Side-chain swaps in an antibody against a DUF4286 family protein

The target was a DUF4286 family protein from Gammaproteobacteria: MQTYTFIVLTNPSEGSEEEYNRWYEEQHIPDLLKVPGVIGAQRFRMAHDPMQANPLWRYLVIYELQTEDPKEVMDEVLRRVGGETMPMSEALDPHLFAVVYEPVSVGGGAP

The starting antibody Fv had heavy (H:) and light (L:) chains, each numbered sequentially: VH: QVQLQQSGPGLVKPSGTLSLTCAVSGASISGGGYWSWVRQSPGRGLEWIGGIFYSGGALYSPSLKSRVTMSVDQPKNQFSLHLTSVTAADTAVYYCARGGNKDDYWGQGTLVTVSS VL: DIQLTQSPSSLSVSVGDRVTITCRASQALYYPPAWYQQKPGKAPKLLLYAADKLQSGVPSRFSGSGSGTDFTLTISSLQPEDFATYYCQHIGLYVFFGGGTKVEIK

Co-folded model of the target and the binder:
Amino acid sequence: MQTYTFIVLTNPSEGSEEEYNRWYEEQHIPDLLKVPGVIGAQRFRMAHDPMQANPLWRYLVIYELQTEDPKEVMDEVLRRVGGETMPMSEALDPHLFAVVYEPVSVGGGAP
Amino acid sequence: QVQLQQSGPGLVKPSGTLSLTCAVSGASISGGGYWSWVRQSPGRGLEWIGGIFYSGGALYSPSLKSRVTMSVDQPKNQFSLHLTSVTAADTAVYYCARGGNKDDYWGQGTLVTVSS
Amino acid sequence: DIQLTQSPSSLSVSVGDRVTITCRASQALYYPPAWYQQKPGKAPKLLLYAADKLQSGVPSRFSGSGSGTDFTLTISSLQPEDFATYYCQHIGLYVFFGGGTKVEIK
Repeated sequence: MQTYTFIVLTNPSEGSEEEYNRWYEEQHIPDLLKVPGVIGAQRFRMAHDPMQANPLWRYLVIYELQTEDPKEVMDEVLRRVGGETMPMSEALDPHLFAVVYEPVSVGGGAP
Repeated sequence: QVQLQQSGPGLVKPSGTLSLTCAVSGASISGGGYWSWVRQSPGRGLEWIGGIFYSGGALYSPSLKSRVTMSVDQPKNQFSLHLTSVTAADTAVYYCARGGNKDDYWGQGTLVTVSS
Repeated sequence: DIQLTQSPSSLSVSVGDRVTITCRASQALYYPPAWYQQKPGKAPKLLLYAADKLQSGVPSRFSGSGSGTDFTLTISSLQPEDFATYYCQHIGLYVFFGGGTKVEIK
């Protein structure tokens, strides 16, 4: 078993930010946490843009995965998307970015 | 009622630049949304070219990103497509659109022919 | 890149027939697909979004289903105005369309 970080960048649909946040917190995050291998989630909103890059996405979710194969977890998530166990909201703009990262170890280790 | 009206030349010479403009009424581009361009070759399917947020940030199709730019003219409430180094393969009907979840607003379409 | 393969590429049918069109994705989709109808010389028209949700003003004879990589559009009883080309669409980071299914009169 190894830990991975699953990063998702999204926006609310125009005019739907309140509904988007409610759906994310009350419906979507709980549904993601029911997928075997998804063990944690934290939502974030962009607080500061120090490079003045004007990023395309204002919201971030970081999921913690614990699995031998993150592809299997992601396949199951994607299998559920849009079904009764993971309903999607029209308040979510579908243009999103999603990537799974693995931990990188460096010599010297932790104390 | 949101309406999209396209303008621009329908004939472009090879190696030239294809330029189209989409004028928006019934909504403000600065009010949000995702404003896109889609093309369709005769007898072929639809191909997404890219789109632009009101802030000027853009996502482009990977196959076209080296030749495409898009821009917003907020005072005129217009957004534009520029495709450089065109060939006969770029001959298509070009549509502007406001996309997203259930948004379904399209321009009237512009046939652009690339011919010497 | 996500590839959307529609089947069949064309079909000949009669008014009143049940029509089923499939869209298969090369990988599972990040958001449920949309379906568009297009008639010659016209812009595409949204029929269904999020796989099975009917756009306002679209007749109830149109329905959608599916999950993961396999999605279908069904016309329960074909009407004369339904002869058109149908496209599935996925939106994720980028936008992809299926190759289209032309529904023609027999």

Nothing was measured in a lab; every structure and outcome here was a computed prediction.

The first design, H:Ser55→Asn + L:Tyr31→Glu, was predicted to perform far worse than the starting antibody, which served as the reference until something improved on it. The backbone of H:Ser55 had hydrogen-bonded to target Asn54. L:Tyr31 had rested against target Met88, Leu92 and Pro94 and hydrogen-bonded to the Ser89 backbone. The variant could not be placed reliably. A charge probably suited that hydrophobic patch poorly, although either swap could have been responsible.

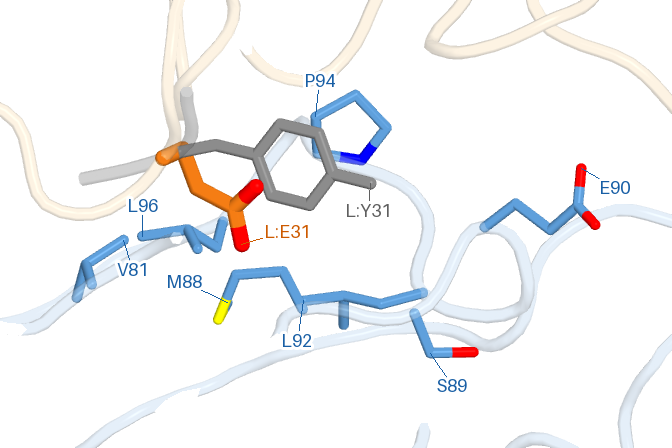
L:Tyr31→Glu is overlaid on the reference pose, with the old side chain gray, the new one orange, and target residues including Met88, Leu92 and Pro94 blue. Each close-up shows one of several predicted models, with close polar atoms joined by dashes; the text follows the consensus of the predictions, so the two can differ.

Predicted binding strength for H:Leu59→Val + H:Asn101→His was lower than for the reference. The shorter valine only grazed target Leu56. H:Asn101 had hydrogen-bonded to the target backbone at Ser89, Glu90 and Leu92, whereas histidine merely leaned on Ser89 and Glu90, suggesting that a small amide fitted this loop better. L:Tyr31 and L:Pro32 also lost contacts with the loop, and new packing against target Trp57 and Asn11 did not make up the difference.

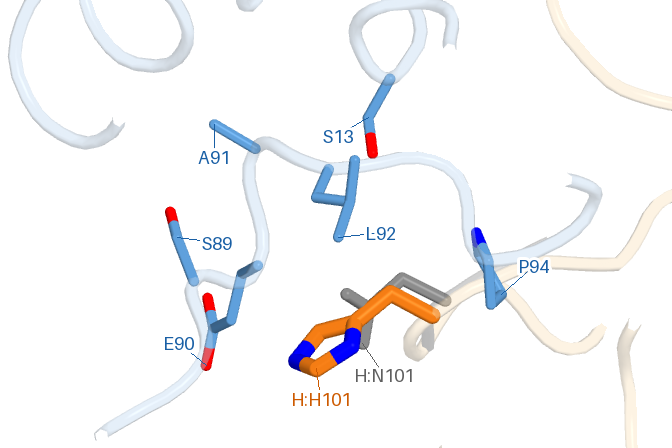
H:Asn101→His is shown beside target Ser89, Glu90 and Leu92.

As a variant of the reference, H:Arg98→Ala + H:Gly100→Tyr + L:Gly92→Tyr was computed to be a much weaker binder, with no dependable pose. Alanine could not keep the arginine's salt bridge to target Glu14. H:Gly100 had brushed target Pro94, and L:Gly92 had paired backbone to backbone with target Leu96, so large rings may have crowded both sites.

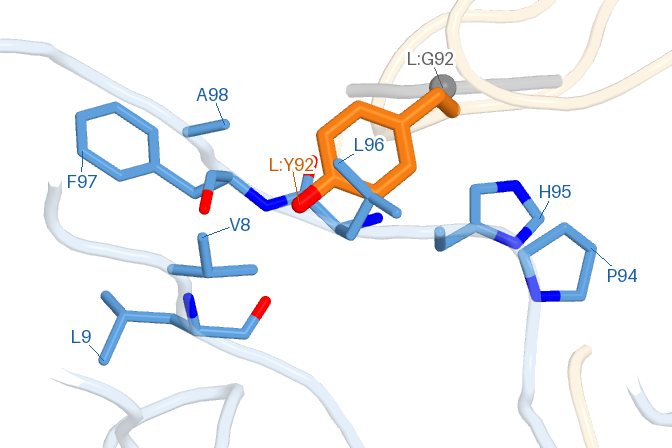
L:Gly92→Tyr is overlaid on the reference pose near target His95, Leu96 and Phe97.

For H:Tyr34→Ser + H:Ala58→Gly + L:Tyr31→Met, the computed verdict was strongly detrimental, and the placement was uncertain. H:Ala58 had hardly reached target Leu56, but H:Tyr34 had lain against target His95 and L:Tyr31 against the Met88 patch. Losing those rings was a plausible cause. Methionine is hydrophobic, but it has neither tyrosine's flat face nor its hydroxyl.

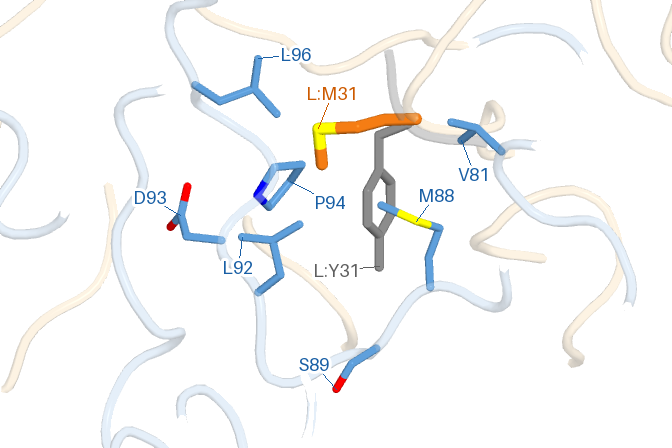
L:Tyr31→Met is overlaid on the reference pose among target Met88, Ser89, Leu92 and Pro94.

Modelled in complex with the target, H:Phe53→Tyr appeared to be a stronger binder. This ring in the second heavy-chain binding loop, CDR-H2, still sat against target Leu56, and the added hydroxyl allowed a hydrogen bond to target Asp93. The L:Gly92 backbone also gained a bond to target His95. Made alone, this swap earned the credit, probably by adding a polar partner without giving up packing. The design became the reference.

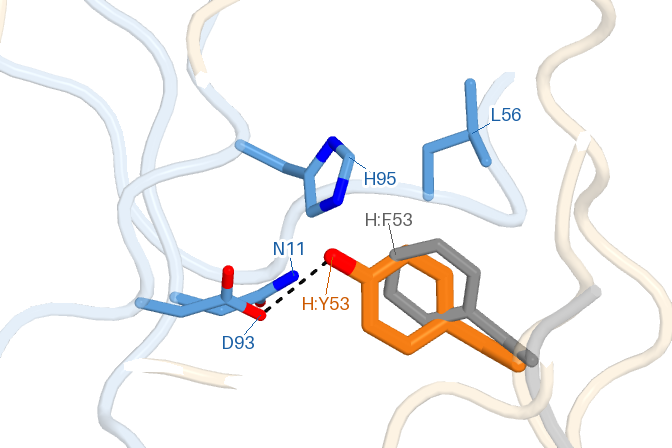
H:Phe53→Tyr is shown with target Leu56, Asp93 and His95.

Compared with that new reference, H:Ser55→Thr + H:Leu59→Asp came out far worse in the prediction. In CDR-H2, the serine had hydrogen-bonded to the backbone of target Pro55, and the leucine had nestled against target Leu56, Trp57 and His95. No trustworthy pose emerged. In these surroundings, aspartate may have given up hydrophobic contact without finding a polar partner.

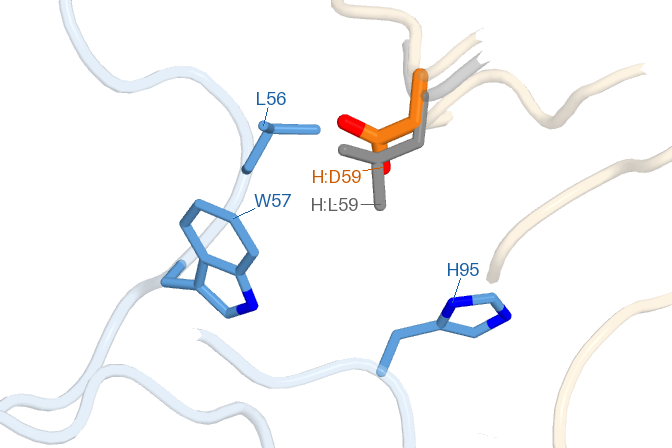
H:Leu59→Asp is overlaid on the reference pose beside target Leu56, Trp57 and His95.

Against the target, H:Tyr34→Leu + H:Ser55→Thr + L:Ile91→Val was predicted to perform far worse than the reference. H:Tyr34 had touched target His95, H:Ser55 had bonded to target Pro55, and L:Ile91 had covered target Pro94 and His95. Trimming side chains around His95 might have loosened the fit, but without a reliable pose the cause stayed open.

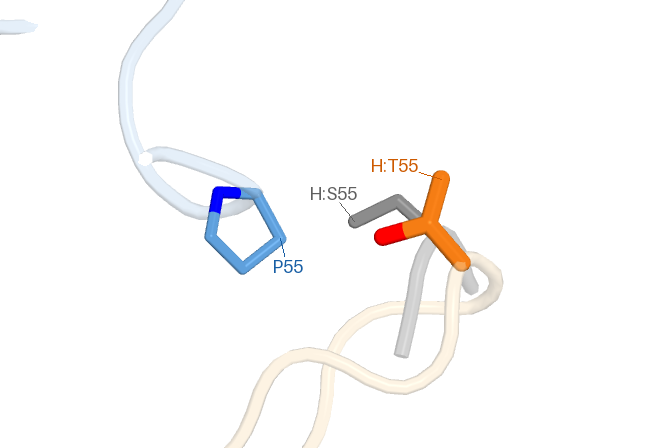
H:Ser55→Thr is overlaid on the reference pose next to target Pro55.

Modelled binding strength for H:Arg98→Asn + H:Asp103→Glu + L:Ile91→Asn fell far below that of the reference. The antibody took a different pose, in which none of the new residues kept a steady contact. The salt bridge from H:Arg98 to target Glu14 was gone, as was the packing of L:Ile91 on target Pro94 and His95. H:Asp103 had sat near the like-charged Glu14, and glutamate retained that negative charge.

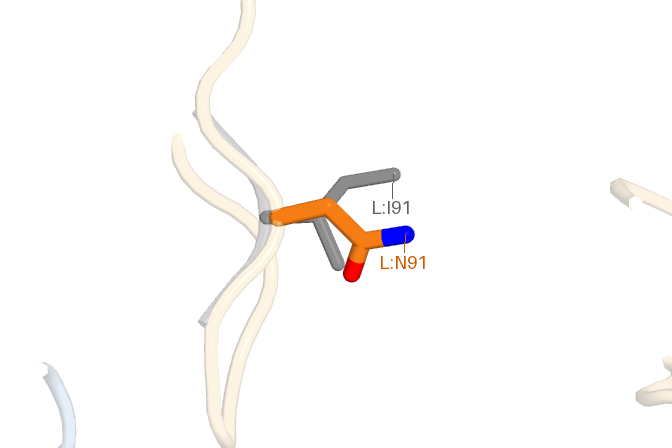
L:Ile91→Asn is shown with the reference antibody overlaid on the variant's pose, with no target residue near enough to draw.

H:Tyr34→Leu + L:Leu93→Phe was expected to make a much weaker binder than the reference. H:Tyr34 had contacted target His95, while L:Leu93, in CDR-L3, had lain against target Trp57 and Phe97 and paired with the Leu96 backbone. Phenylalanine was chemically reasonable beside those aromatic residues, and with the variant's placement uncertain, the contacts did not explain the loss.

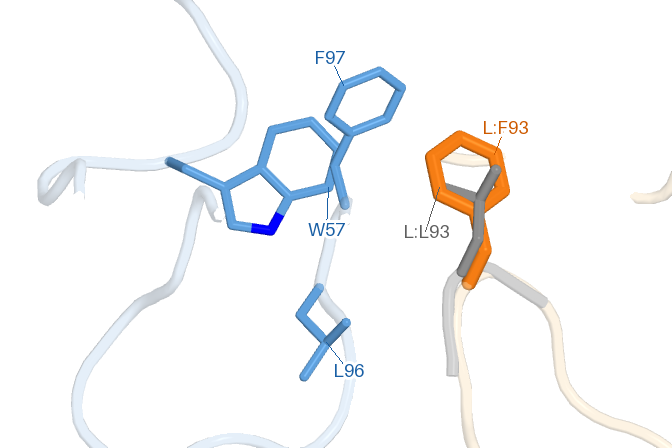
L:Leu93→Phe is shown with target Trp57, Leu96 and Phe97.

The prediction judged H:Tyr34→Leu + L:Tyr49→Ser strongly detrimental and gave no credible pose. Besides changing a neighbor of target His95, the design removed a framework tyrosine that had both touched and hydrogen-bonded to target Glu90. Serine was probably too short to do the same, though its effect could not be separated from the leucine's.

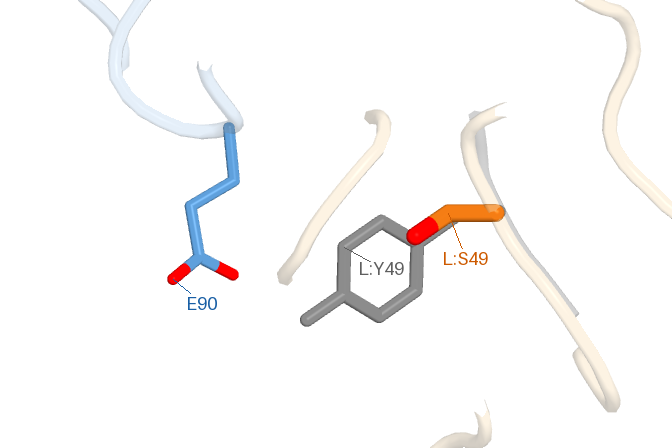
L:Tyr49→Ser is overlaid on the reference pose beside target Glu90.

In the modelled complex, H:Tyr34→Leu + H:Ser55→Thr + H:Leu59→Asp seemed a stronger binder than the reference and replaced it. H:Leu34 kept contact with target His95, and the H:Thr55 backbone bonded to target Asn54. H:Asp59 no longer reached target Trp57, but it touched Leu56 and His95 and hydrogen-bonded to the latter. Target His95 also gained packing and a bond from H:Tyr53, and exchanged its backbone partner L:Gly92 for L:Leu93.

All these swaps had appeared in losing designs. Adding H:Leu34 alone turned the unfavorable H:Thr55 and H:Asp59 pair into a gain, yet every design with H:Leu34 and without the aspartate had fared badly. One inference was that the smaller residue at H:34 let a polar network form around His95, which paid off only when aspartate was there to join it.

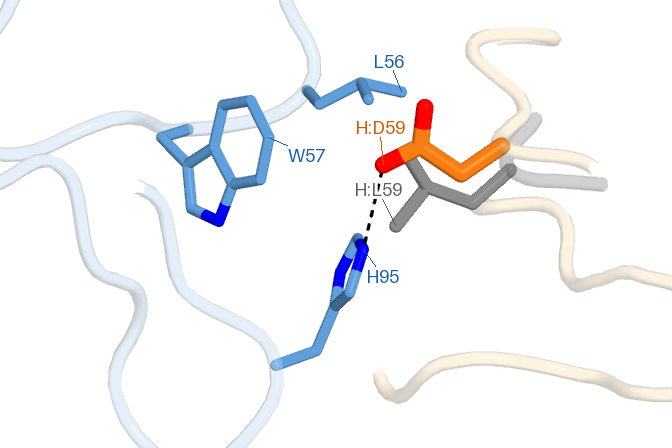
H:Leu59→Asp is shown among target Leu56, Trp57 and His95.

Set against this reference, L:Ile91→Val + L:Leu93→Phe was predicted to be better, and both swaps were carried forward. Valine still met target Pro94 and His95, while phenylalanine met target Trp57 and Phe97 and kept the backbone bonds to His95 and Leu96. The unchanged partners left the gain unexplained, though aromatic packing may have helped. Each swap had earlier been in a losing design with H:Leu34 but no H:Asp59, so the background probably mattered.

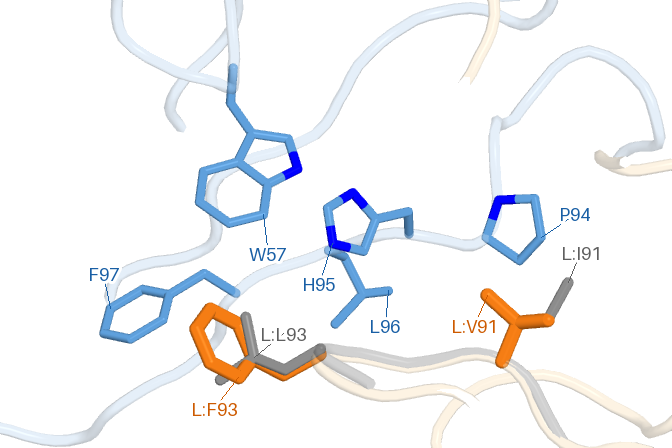
L:Ile91→Val + L:Leu93→Phe is shown with target Trp57, Pro94, His95 and Phe97.

The L:Tyr30→Ser + L:Tyr49→Phe + L:Ala51→Gly design performed far worse in the prediction than the updated reference and could not be positioned reliably. It removed the L:Tyr30 ring that had rested on target Leu78 and the L:Tyr49 hydroxyl that had bonded to target Glu90. L:Ala51 had made no lasting contact, leaving the tyrosine swaps as the likelier causes.

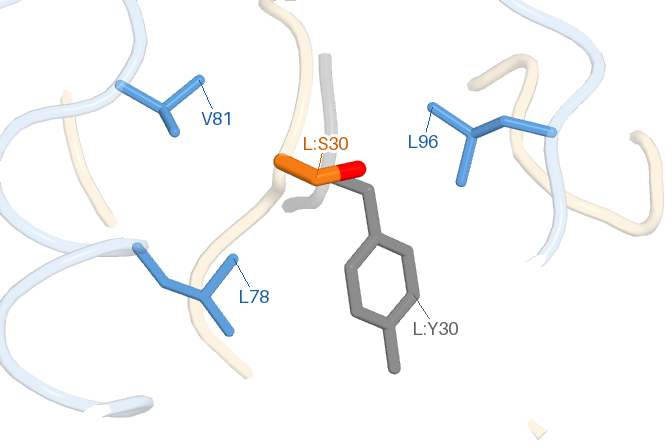
L:Tyr30→Ser is overlaid on the reference pose near target Leu78, Val81 and Leu96.

Computed binding strength for L:Tyr30→Ser alone was far lower than for the reference, again with no dependable pose. This CDR-L1 swap was therefore enough by itself to cause a large loss. A small polar serine presumably could not cover Leu78, a hydrophobic residue on a target helix, as the ring had. The result did not show that the previous design's other swaps were harmless.

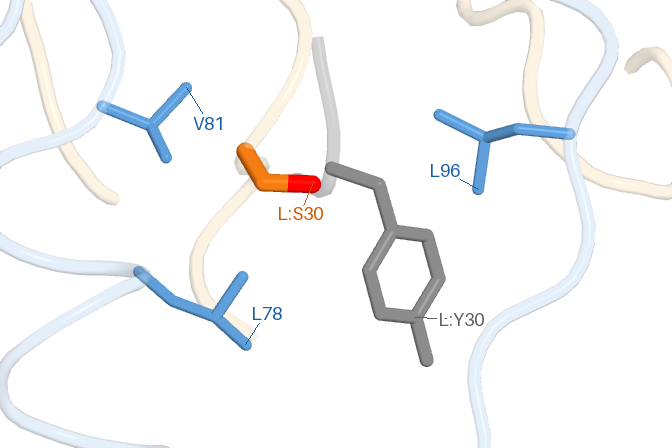
Target Leu78, Val81 and Leu96 are drawn around L:Tyr30→Ser, overlaid on the reference pose.

As a variant of the reference, H:Tyr53→Asn + L:Tyr31→Ala was a much weaker predicted binder. Asparagine still touched target Leu56 but lost the bonds to Asp93 and His95, suggesting that polarity without reach was not enough. Alanine only skimmed target Pro94, giving up Met88, Ser89 and Leu92. Other contacts went too, including the bond from H:Asn101 to target Leu92, although L:Tyr49 gained packing against target Glu90.

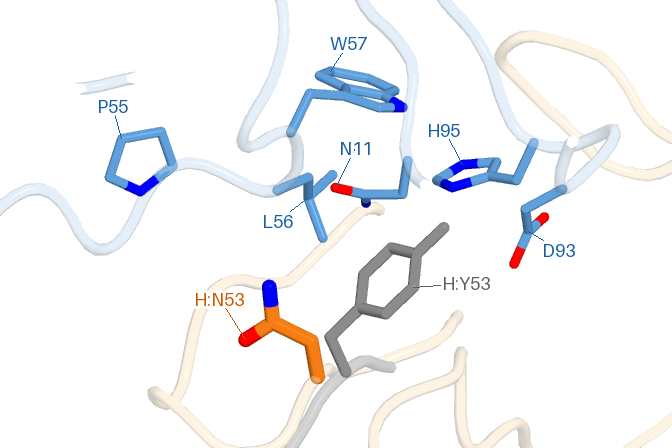
H:Tyr53→Asn is shown with target Leu56, Asp93 and His95.

For L:Tyr30→Ala + L:Val91→Tyr, the modelled verdict was strongly detrimental, with the pose unresolved. Alanine removed the ring over target Leu78, as serine had. Tyrosine may also have been too bulky where valine had met target Pro94 and His95, but this design could not establish that.

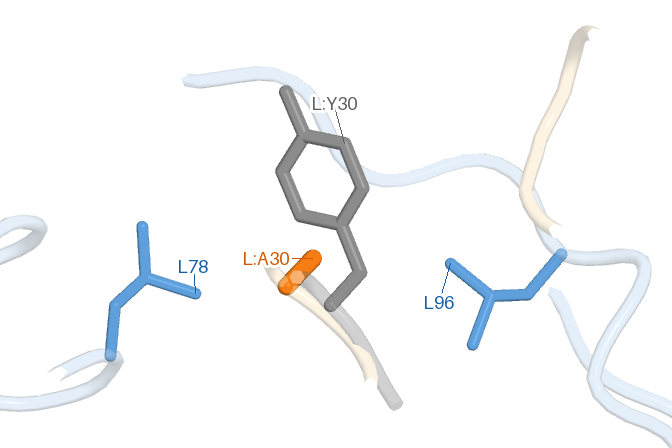
L:Tyr30→Ala is shown beside target Leu78 and Leu96.

Modelled with the target, H:Gly31→Leu + L:Lys53→Arg looked a much weaker binder than the reference and had no reliable placement. The glycine had only brushed target Glu14, and the lysine had no stable target contact, so the contacts did not account for the result. Glycine permits unusual backbone shapes, which CDR-H1 may have needed.

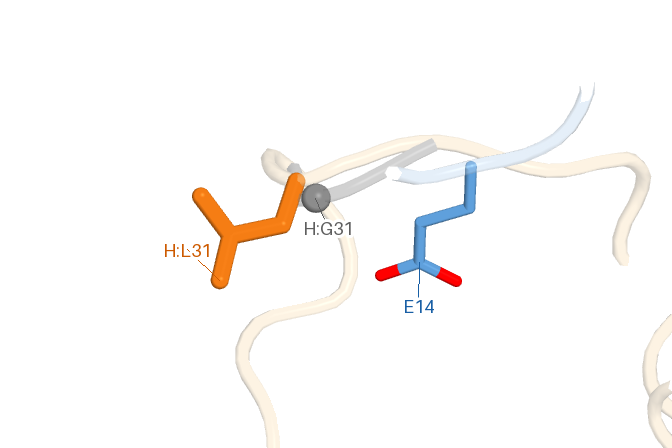
H:Gly31→Leu is overlaid on the reference pose near target Glu14.

Relative to the reference, H:Arg98→Asn + L:Tyr31→Met + L:Val91→Phe was computed to be far worse. It removed the charge paired with target Glu14, replaced the ring on the Met88 patch, and added bulk beside target Pro94 and His95. No convincing pose emerged, and any of these changes could have contributed.

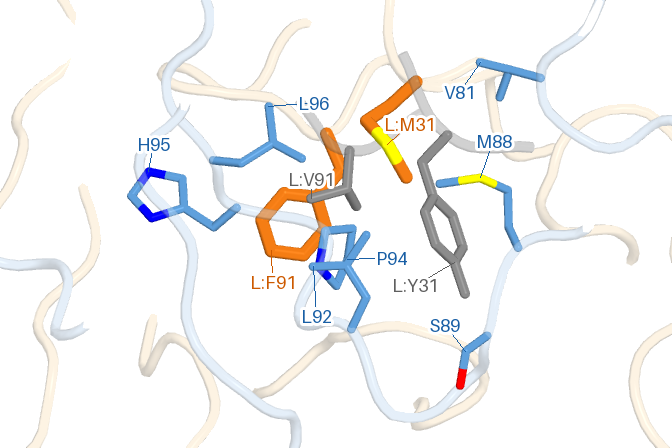
L:Tyr31→Met + L:Val91→Phe is shown with target Met88, Leu92, Pro94 and His95.

The best design overall carried H:Tyr34→Leu + H:Phe53→Tyr + H:Ser55→Thr + H:Leu59→Asp + L:Ile91→Val + L:Leu93→Phe. It was predicted to be far better than the start, with moderate confidence in its interface.

Its sequence was: VH: QVQLQQSGPGLVKPSGTLSLTCAVSGASISGGGLWSWVRQSPGRGLEWIGGIYYTGGADYSPSLKSRVTMSVDQPKNQFSLHLTSVTAADTAVYYCARGGNKDDYWGQGTLVTVSS VL: DIQLTQSPSSLSVSVGDRVTITCRASQALYYPPAWYQQKPGKAPKLLLYAADKLQSGVPSRFSGSGSGTDFTLTISSLQPEDFATYYCQHVGFYVFFGGGTKVEIK

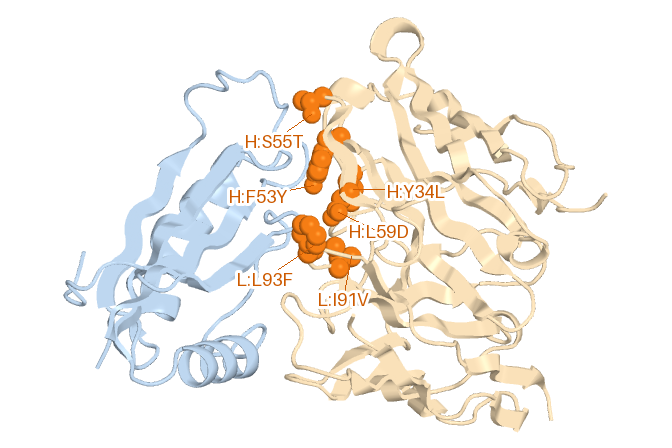
The whole final complex is shown with the target pale blue, the antibody pale orange, and side chains that differ from the start as orange spheres.

Taken together, the predictions favored a binder that surrounded the target stretch from Met88 to Phe97. The clearest single-position evidence supported tyrosine at H:53, reaching target Asp93, and keeping the ring at L:30 over target Leu78. Around target His95 and Asn54, H:Leu34, H:Thr55 and H:Asp59 were favored as a set. On that background, so was a compact hydrophobic residue at L:91 together with an aromatic one at L:93, facing target Trp57 and Phe97.

With less certainty, because they were only changed in combinations, the predictions favored keeping L:Tyr31 on the Met88 patch, H:Asn101 and L:Gly92 against the target backbone, H:Arg98 opposite target Glu14, and L:Tyr49 beside target Glu90. H:Lys102 formed a salt bridge with Glu90 but was never varied. The predictions disfavored designs that shrank the light-chain tyrosines, removed the charge at H:98, put bulk in place of interface glycines or L:Val91, or introduced either H:Leu34 or H:Asp59 without the other.